The starting design was a 93-residue minibinder that laid two helices against a thioredoxin family protein from Mycoplasma sp. Ms02. Nobody measured binding here: the structures and outcomes are all computed predictions.

Target sequence: MIKEANEINVDVELSTGRKVLVFYANWCGNCNMYKPVLEEYSAKSGVDVIRANIDTEKELVKQFEVQSIPATFIFENGRRVKNFLGYKPLSELETLNPVEACDICNLAIECYCKQC

Starting binder: SMSRIQRLIRQIKQSKADIPMLRQFIRTLTRPIREYRRRKRARGGGGKSEEELEEEAEQHRINRRLKRRAKRLIRKLKRKIRRLTIELIRALN

A model of the two together, with the target as the first chain:
């Protein structure tokens, strides 16, 4: 599910769990192609995707220092953990999912992964 | 005009609805902030690693920052509502 971010709601939306924030514009062809990919990623992974329109959300553009679009920022519990530029296909987005009770913990004997 | 009046009413209603949402957000942050402070006071040096302590401290700093920003946003919204209300009264005259 993709919600629209603004100055008022962005902190609320990004504060818990893993969240994906994407900057876009309506005139941006790559952004328009990215949207259905992001929708599918969100539906399959359960990770919330939030979008910010650079034409309306100037304060967010300044805060995140966005200079080109699409721009993607990954959050964990309100902390920015990763960012990148450009379109990513679904298969690449899926590599960004949190490590599930992670492959390290599935080794069982010696894994004390902090991310779990 | 009627379209301007309706736009002002919509903006006021939305801004008013945003305030309780932000207040609730502040409440969700206040408990973790208090608990961190309690744990820090209660520990006589505890068994936690340096990495665990730094992660807790970083989350605490994030929570405090988010709380401060939410409070600033509430003040900004209150000023916006006041301004829009004056504009609406003028438009109705």

The binder's Asp18 and Leu22 (helix 1) and Leu73 and Leu77 (helix 2) gathered around the target's Ile8. Also on helix 1, Met21 touched target Val12, and Phe25 lay across target Asp11, Val12 and Ser15. On helix 2, Lys76 and Arg69 formed salt bridges with target Glu7 and Asp11, respectively, while Leu73 and Leu66 leaned on the same acids. Earlier in that helix, Ile62 rested on target Gly78 and Arg79, Glu58 also met Arg79, and Gln59 hydrogen-bonded to the backbone of target Asn77.

## Mutant 1: D18V+M21L

In terms of predicted binding, D18V+M21L was a large step backward from the start. The binder's Asp18 and Met21 had touched target Ile8 and Val12, and the mutant could not be placed reliably. Both new side chains are hydrophobic, so shape may have mattered more than greasiness. The start remained the working design.

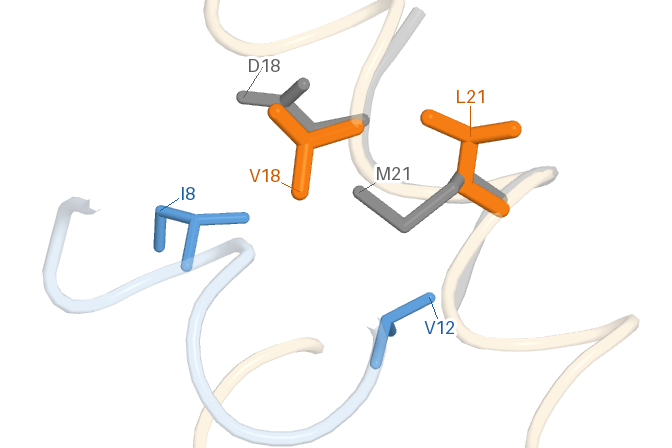
D18V+M21L laid onto the earlier pose, with old side chains in gray, new ones in orange, and target Ile8 and Val12 in blue. Dashes in these pictures mark polar contacts in a single prediction; a bond that most other predictions lack is treated as absent in the text.

## Mutant 2: I62A+R69L

I62A+R69L made the design a far worse binder in the prediction. Alanine removed most of the side chain that had covered target Gly78 and Arg79, and leucine could not replace Arg69's salt bridge to target Asp11. Either loss might explain why no convincing complex emerged.

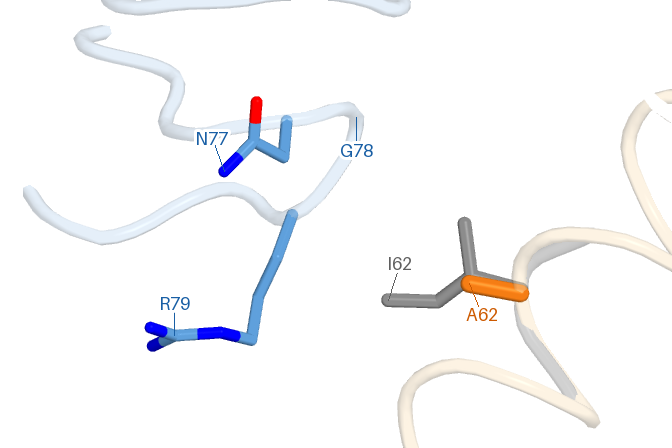
I62A overlaid on the earlier pose, beside target Asn77, Gly78 and Arg79.

## Mutant 3: L22V+L66A

The computed effect of L22V+L66A on binding was strongly negative. The binder's Leu22 had sat against target Ile8, and its Leu66 against target Asp11. Both replacements are shorter and may have left gaps, although the mutant's position was too uncertain to check.

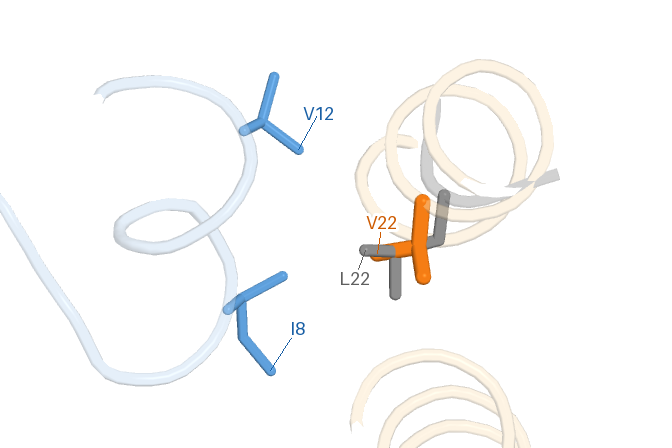
L22V superimposed on the earlier pose, near target Ile8 and Val12.

## Mutant 4: P32K+E51Y

The P32K+E51Y mutant was predicted to engage the target more strongly, and it became the working design. Neither position had a lasting target contact before or after, and binder Met21 lost its contact with target Val12, so the contacts don't explain the gain. Removing a proline may have steadied helix 1, but the replacements were never tested separately.

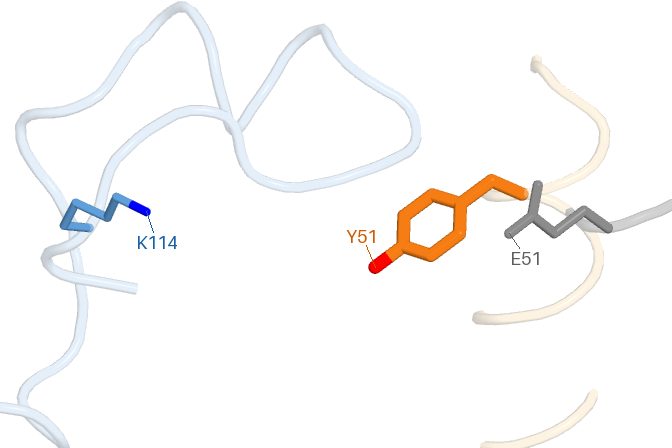
E51Y, shown with target Lys114.

## Mutant 5: E58P+R69Y

With E58P+R69Y, the binder was expected to hold the target far less firmly than the working design did. Its Glu58 had only grazed target Arg79, but proline tends to disrupt a helix. Tyrosine also lacks the charge that had paired Arg69 with target Asp11. Either could have left the mutant without a clear binding mode.

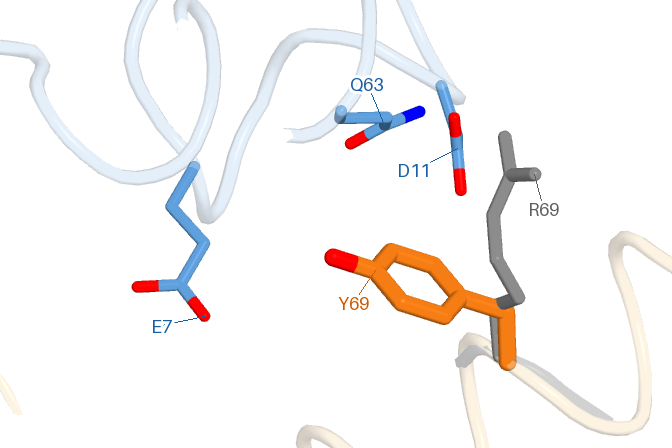
R69Y laid onto the earlier pose, with target Glu7, Asp11 and Gln63.

## Mutant 6: F25M+E58L

Taking on F25M+E58L would, by the prediction, cost the binder much of its binding. No dependable arrangement was found. Since binder Glu58 had merely brushed target Arg79, the likelier cause was trading Phe25's broad ring, spread over target Asp11, Val12 and Ser15, for a flexible chain. The pair can't prove that.

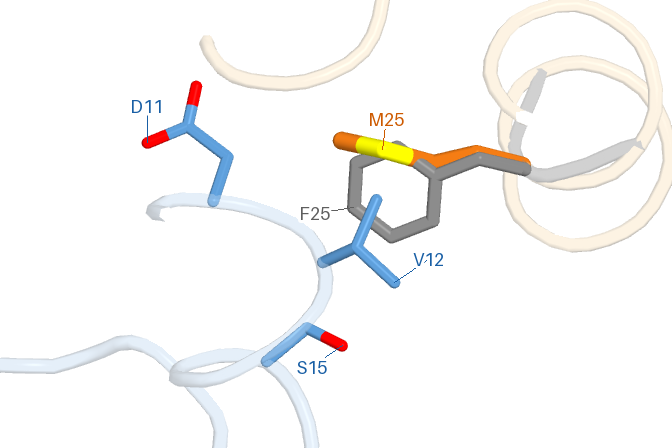
F25M overlaid on the earlier pose, against target Asp11, Val12 and Ser15.

## Mutant 7: R65Q+R69E

For modelled binding, R65Q+R69E was a major setback from the working design. Binder Arg65 had no regular partner on the target, whereas Arg69 had paired with target Asp11. Glutamate there would set one acid against another, a plausible reason the mutant could not be positioned with confidence.

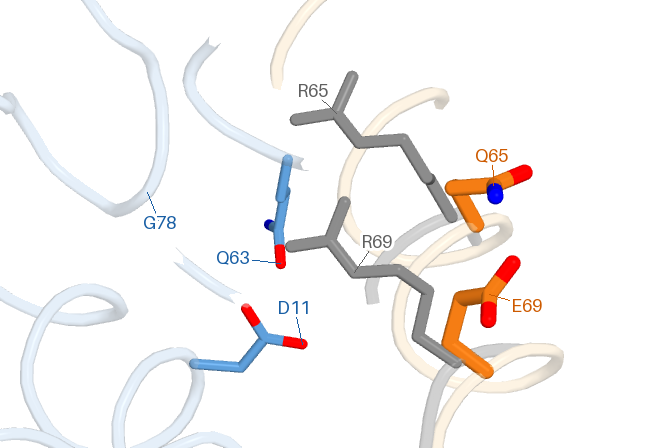
R65Q+R69E superimposed on the earlier pose, with target Asp11, Gln63 and Gly78.

## Mutant 8: E35A+E55I

E35A+E55I made the design bind better in the prediction, and both replacements joined P32K+E51Y in the working design. Position 35 made no consistent contact either way. Binder Glu55 had by then formed a salt bridge with target Arg79; Ile55 instead settled against target Leu107 and Ala108, and the binder shifted. Covering that nonpolar patch may have been worth more than the ion pair, though helix-friendly Ala35 could also have helped.

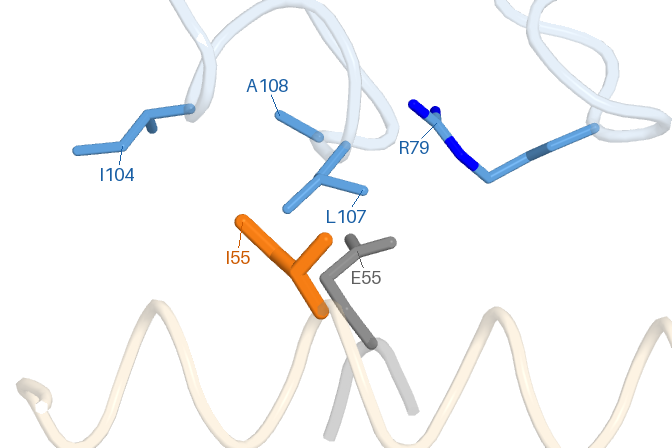
E55I with target Arg79, Ile104, Leu107 and Ala108.

## Mutant 9: F25Q+L66M

F25Q+L66M had a sharply negative effect on predicted binding relative to the new working design. Polar glutamine replaced the ring lying over target Asp11, Val12 and Ser15, and methionine replaced the leucine on Asp11. No trustworthy complex resulted, which again suggested a need for binder Phe25 without isolating it.

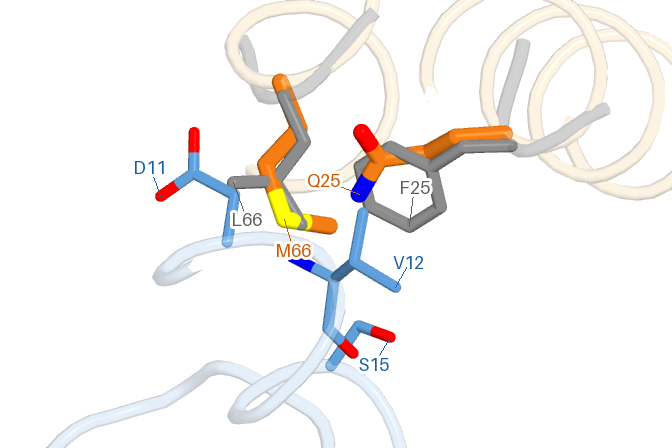
F25Q+L66M laid onto the earlier pose, by target Asp11, Val12 and Ser15.

## Mutant 10: R31Q+R65M

The R31Q+R65M mutant's computed engagement with the target stayed about level. Neither binder arginine had kept up a target contact, and neither replacement made one, so those charges appeared dispensable. The working design was left as it was.

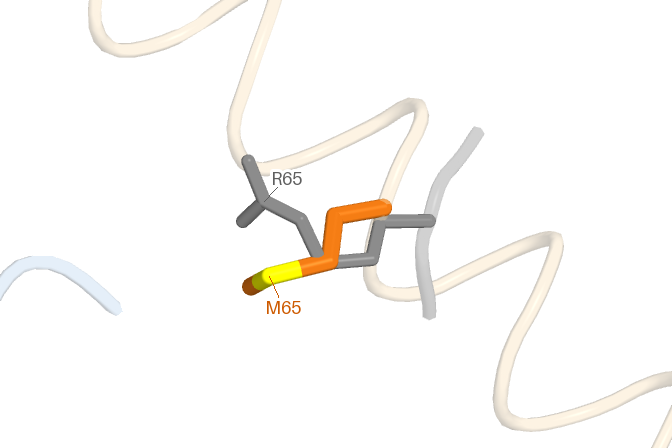
R65M, with no target residue close enough to draw.

## Mutant 11: Q24E+R65M

With Q24E+R65M, the binder was predicted to hold the target about as firmly, and the pair was not kept. Both positions lacked stable target contacts before and after. Binder Ile55 lost touch with target Leu107, suggesting that this particular contact was not essential.

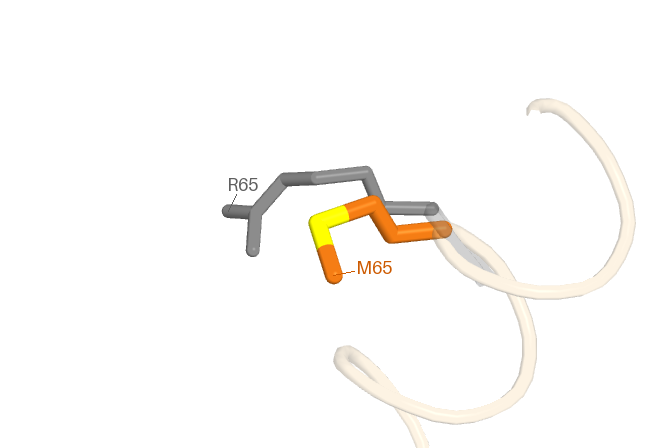
The R65M site, with no target residue in drawing range.

## Mutant 12: I62T+L66K

Were the binder to adopt I62T+L66K, the expected result would be weaker binding. Its Ile62 had rested on target Arg79, a contact the smaller, more polar threonine did not maintain. Lys66 lay against target Asp11 as leucine had, without forming a salt bridge. The binder moved, and its Gln59 lost the hydrogen bond to target Asn77, so a looser grip on that stretch probably contributed.

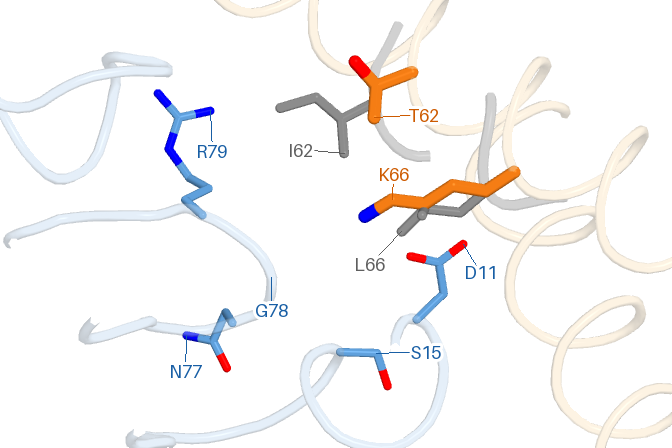
I62T+L66K with target Asp11, Ser15, Asn77, Gly78 and Arg79.

## Mutant 13: K13I+H60Y

In terms of predicted binding, K13I+H60Y was neither a clear gain nor a clear loss, and it was not carried forward. Neither position engaged the target steadily, even with a more hydrophobic side chain. The contact between binder Ile55 and target Leu107 again dropped out at no evident cost.

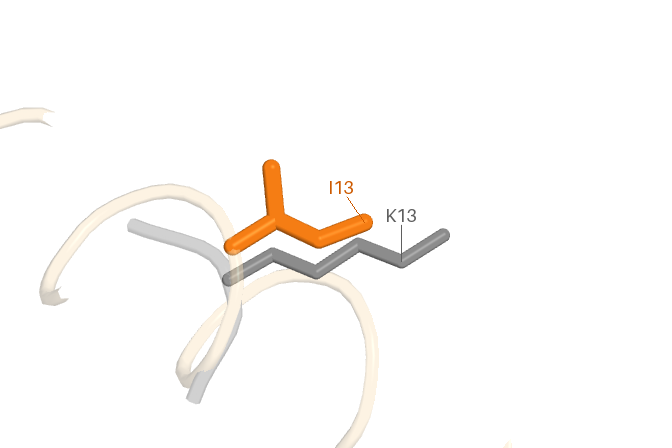
K13I, with no target residue near enough to show.

## Mutant 14: Q59M+L66K

Q59M+L66K made the modelled binding far worse. Met59 gave up glutamine's hydrogen bond to the backbone of target Asn77 and lay against target Arg79 and Ile109. Lys66 stayed on target Asp11 and added a hydrogen bond to the backbone of target Gly78, while binder Ile62 came off Arg79. The new contacts apparently did not make up for the old ones.

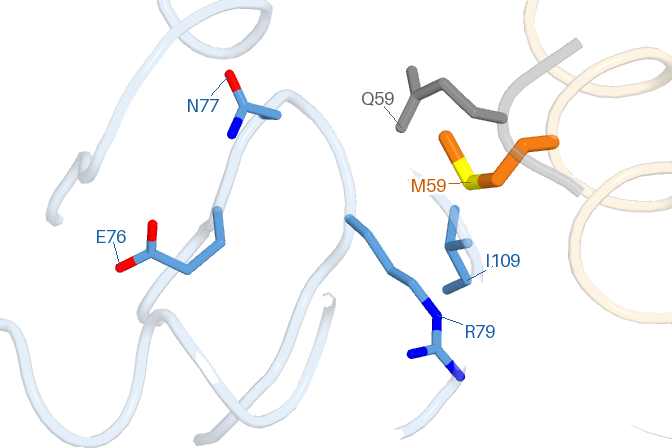
Q59M among target Glu76, Asn77, Arg79 and Ile109.

## Mutant 15: Q6E+Q24E

The predicted effect of Q6E+Q24E on binding was roughly neutral, so the working design stood. Neither the binder's glutamines nor the glutamates replacing them held a target contact, which probably explains why the added negative charge mattered little.

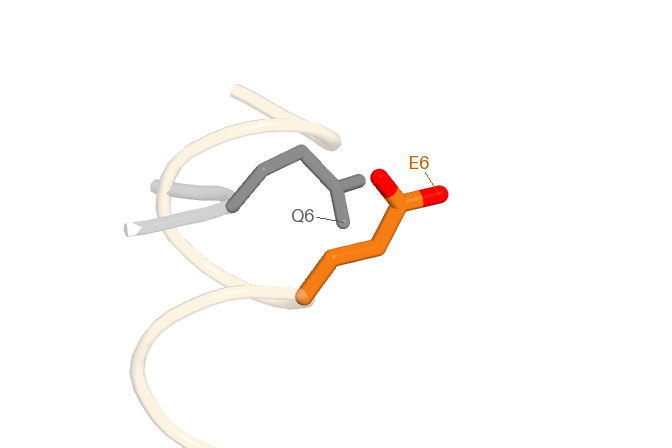
Q6E, with no target residue close enough to appear.

## Mutant 16: D18Q+L77W

The D18Q+L77W mutant's engagement with the target was predicted to fade drastically. Binder Asp18 and Leu77 had both flanked target Ile8. The larger replacements, especially tryptophan, may have crowded that site, but there was no reliable placement to confirm it.

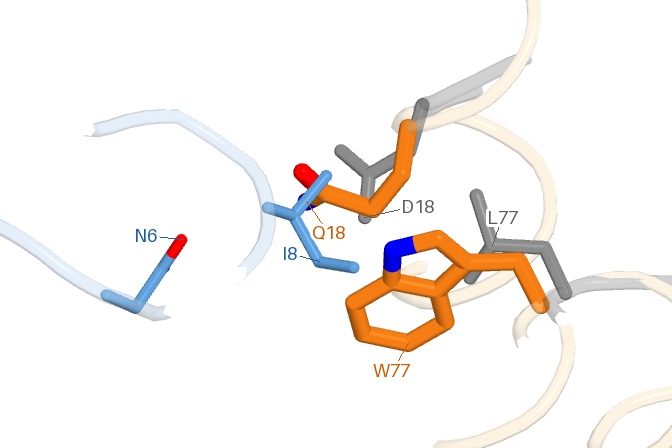
D18Q+L77W overlaid on the earlier pose, near target Asn6 and Ile8.

## Mutant 17: Q59L+L66K

With Q59L+L66K, the binder's computed hold on the target was far weaker. Leucine's side chain cannot make Gln59's hydrogen bond, and it only skimmed target Asn77 and Arg79. Lys66 kept the contact with target Asp11. All the L66K mutants lost that hydrogen bond and fared worse, the more so when Gln59 itself was replaced, but the lysine's own share remained unknown.

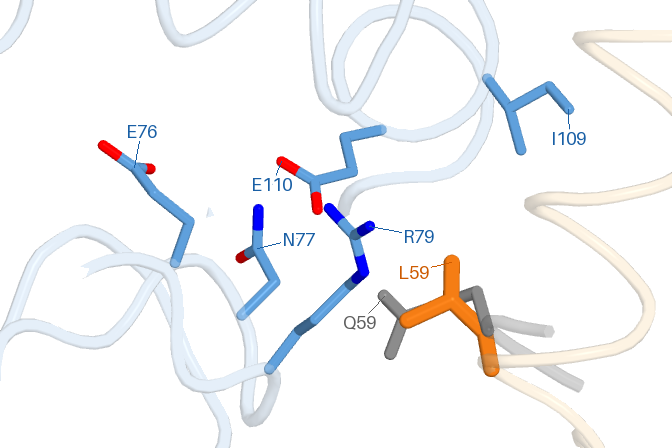
Q59L with target Glu76, Asn77, Arg79, Ile109 and Glu110.

## The final design

The best design was mutant 8, carrying P32K+E35A+E51Y+E55I. It was predicted to bind far better than the start, with a confidently modelled interface.

Final binder: SMSRIQRLIRQIKQSKADIPMLRQFIRTLTRKIRAYRRRKRARGGGGKSEYELEIEAEQHRINRRLKRRAKRLIRKLKRKIRRLTIELIRALN

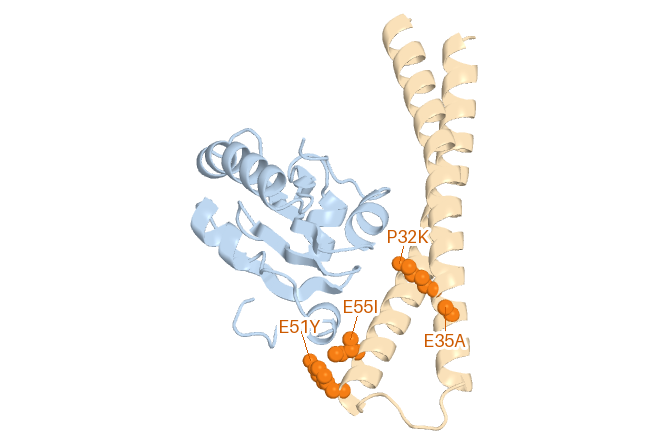
The whole final complex, with the target in pale blue, the binder in pale orange, and side chains that differ from the start as orange spheres.

## What this target wants

Every replacement came in a pair, so preferences at single positions are inferences. The predictions favored a close-fitting cradle for target Ile8, made in the final binder by Asp18, Met21, Leu22, Leu73 and Leu77. Beside it, they favored an aromatic ring at binder position 25, covering target Asp11, Val12 and Ser15, and leucine at 66. The target's acids were met by positive side chains: Arg69 for Asp11, and Lys76, which was never varied, for Glu7.

Around target Asn77 to Arg79, the favored binder had a hydrogen-bonding glutamine at 59 and a bulky hydrophobic residue at 62. The predicted gains came with a nonpolar residue at 55 reaching target Leu107 and Ala108, and with replacements at 32, 35 and 51 that made no lasting contact.

The predictions argued against shrinking or enlarging the Ile8 cradle, and against removing the binder's Phe25 ring, Arg69 charge or Gln59 amide. Small residues at binder position 62, lysine at 66 and proline within helix 2 also appeared only in poorer mutants. The replacements tried at binder positions 6, 13, 24, 31 and 60, along with methionine at 65, were tolerated but brought no predicted gain.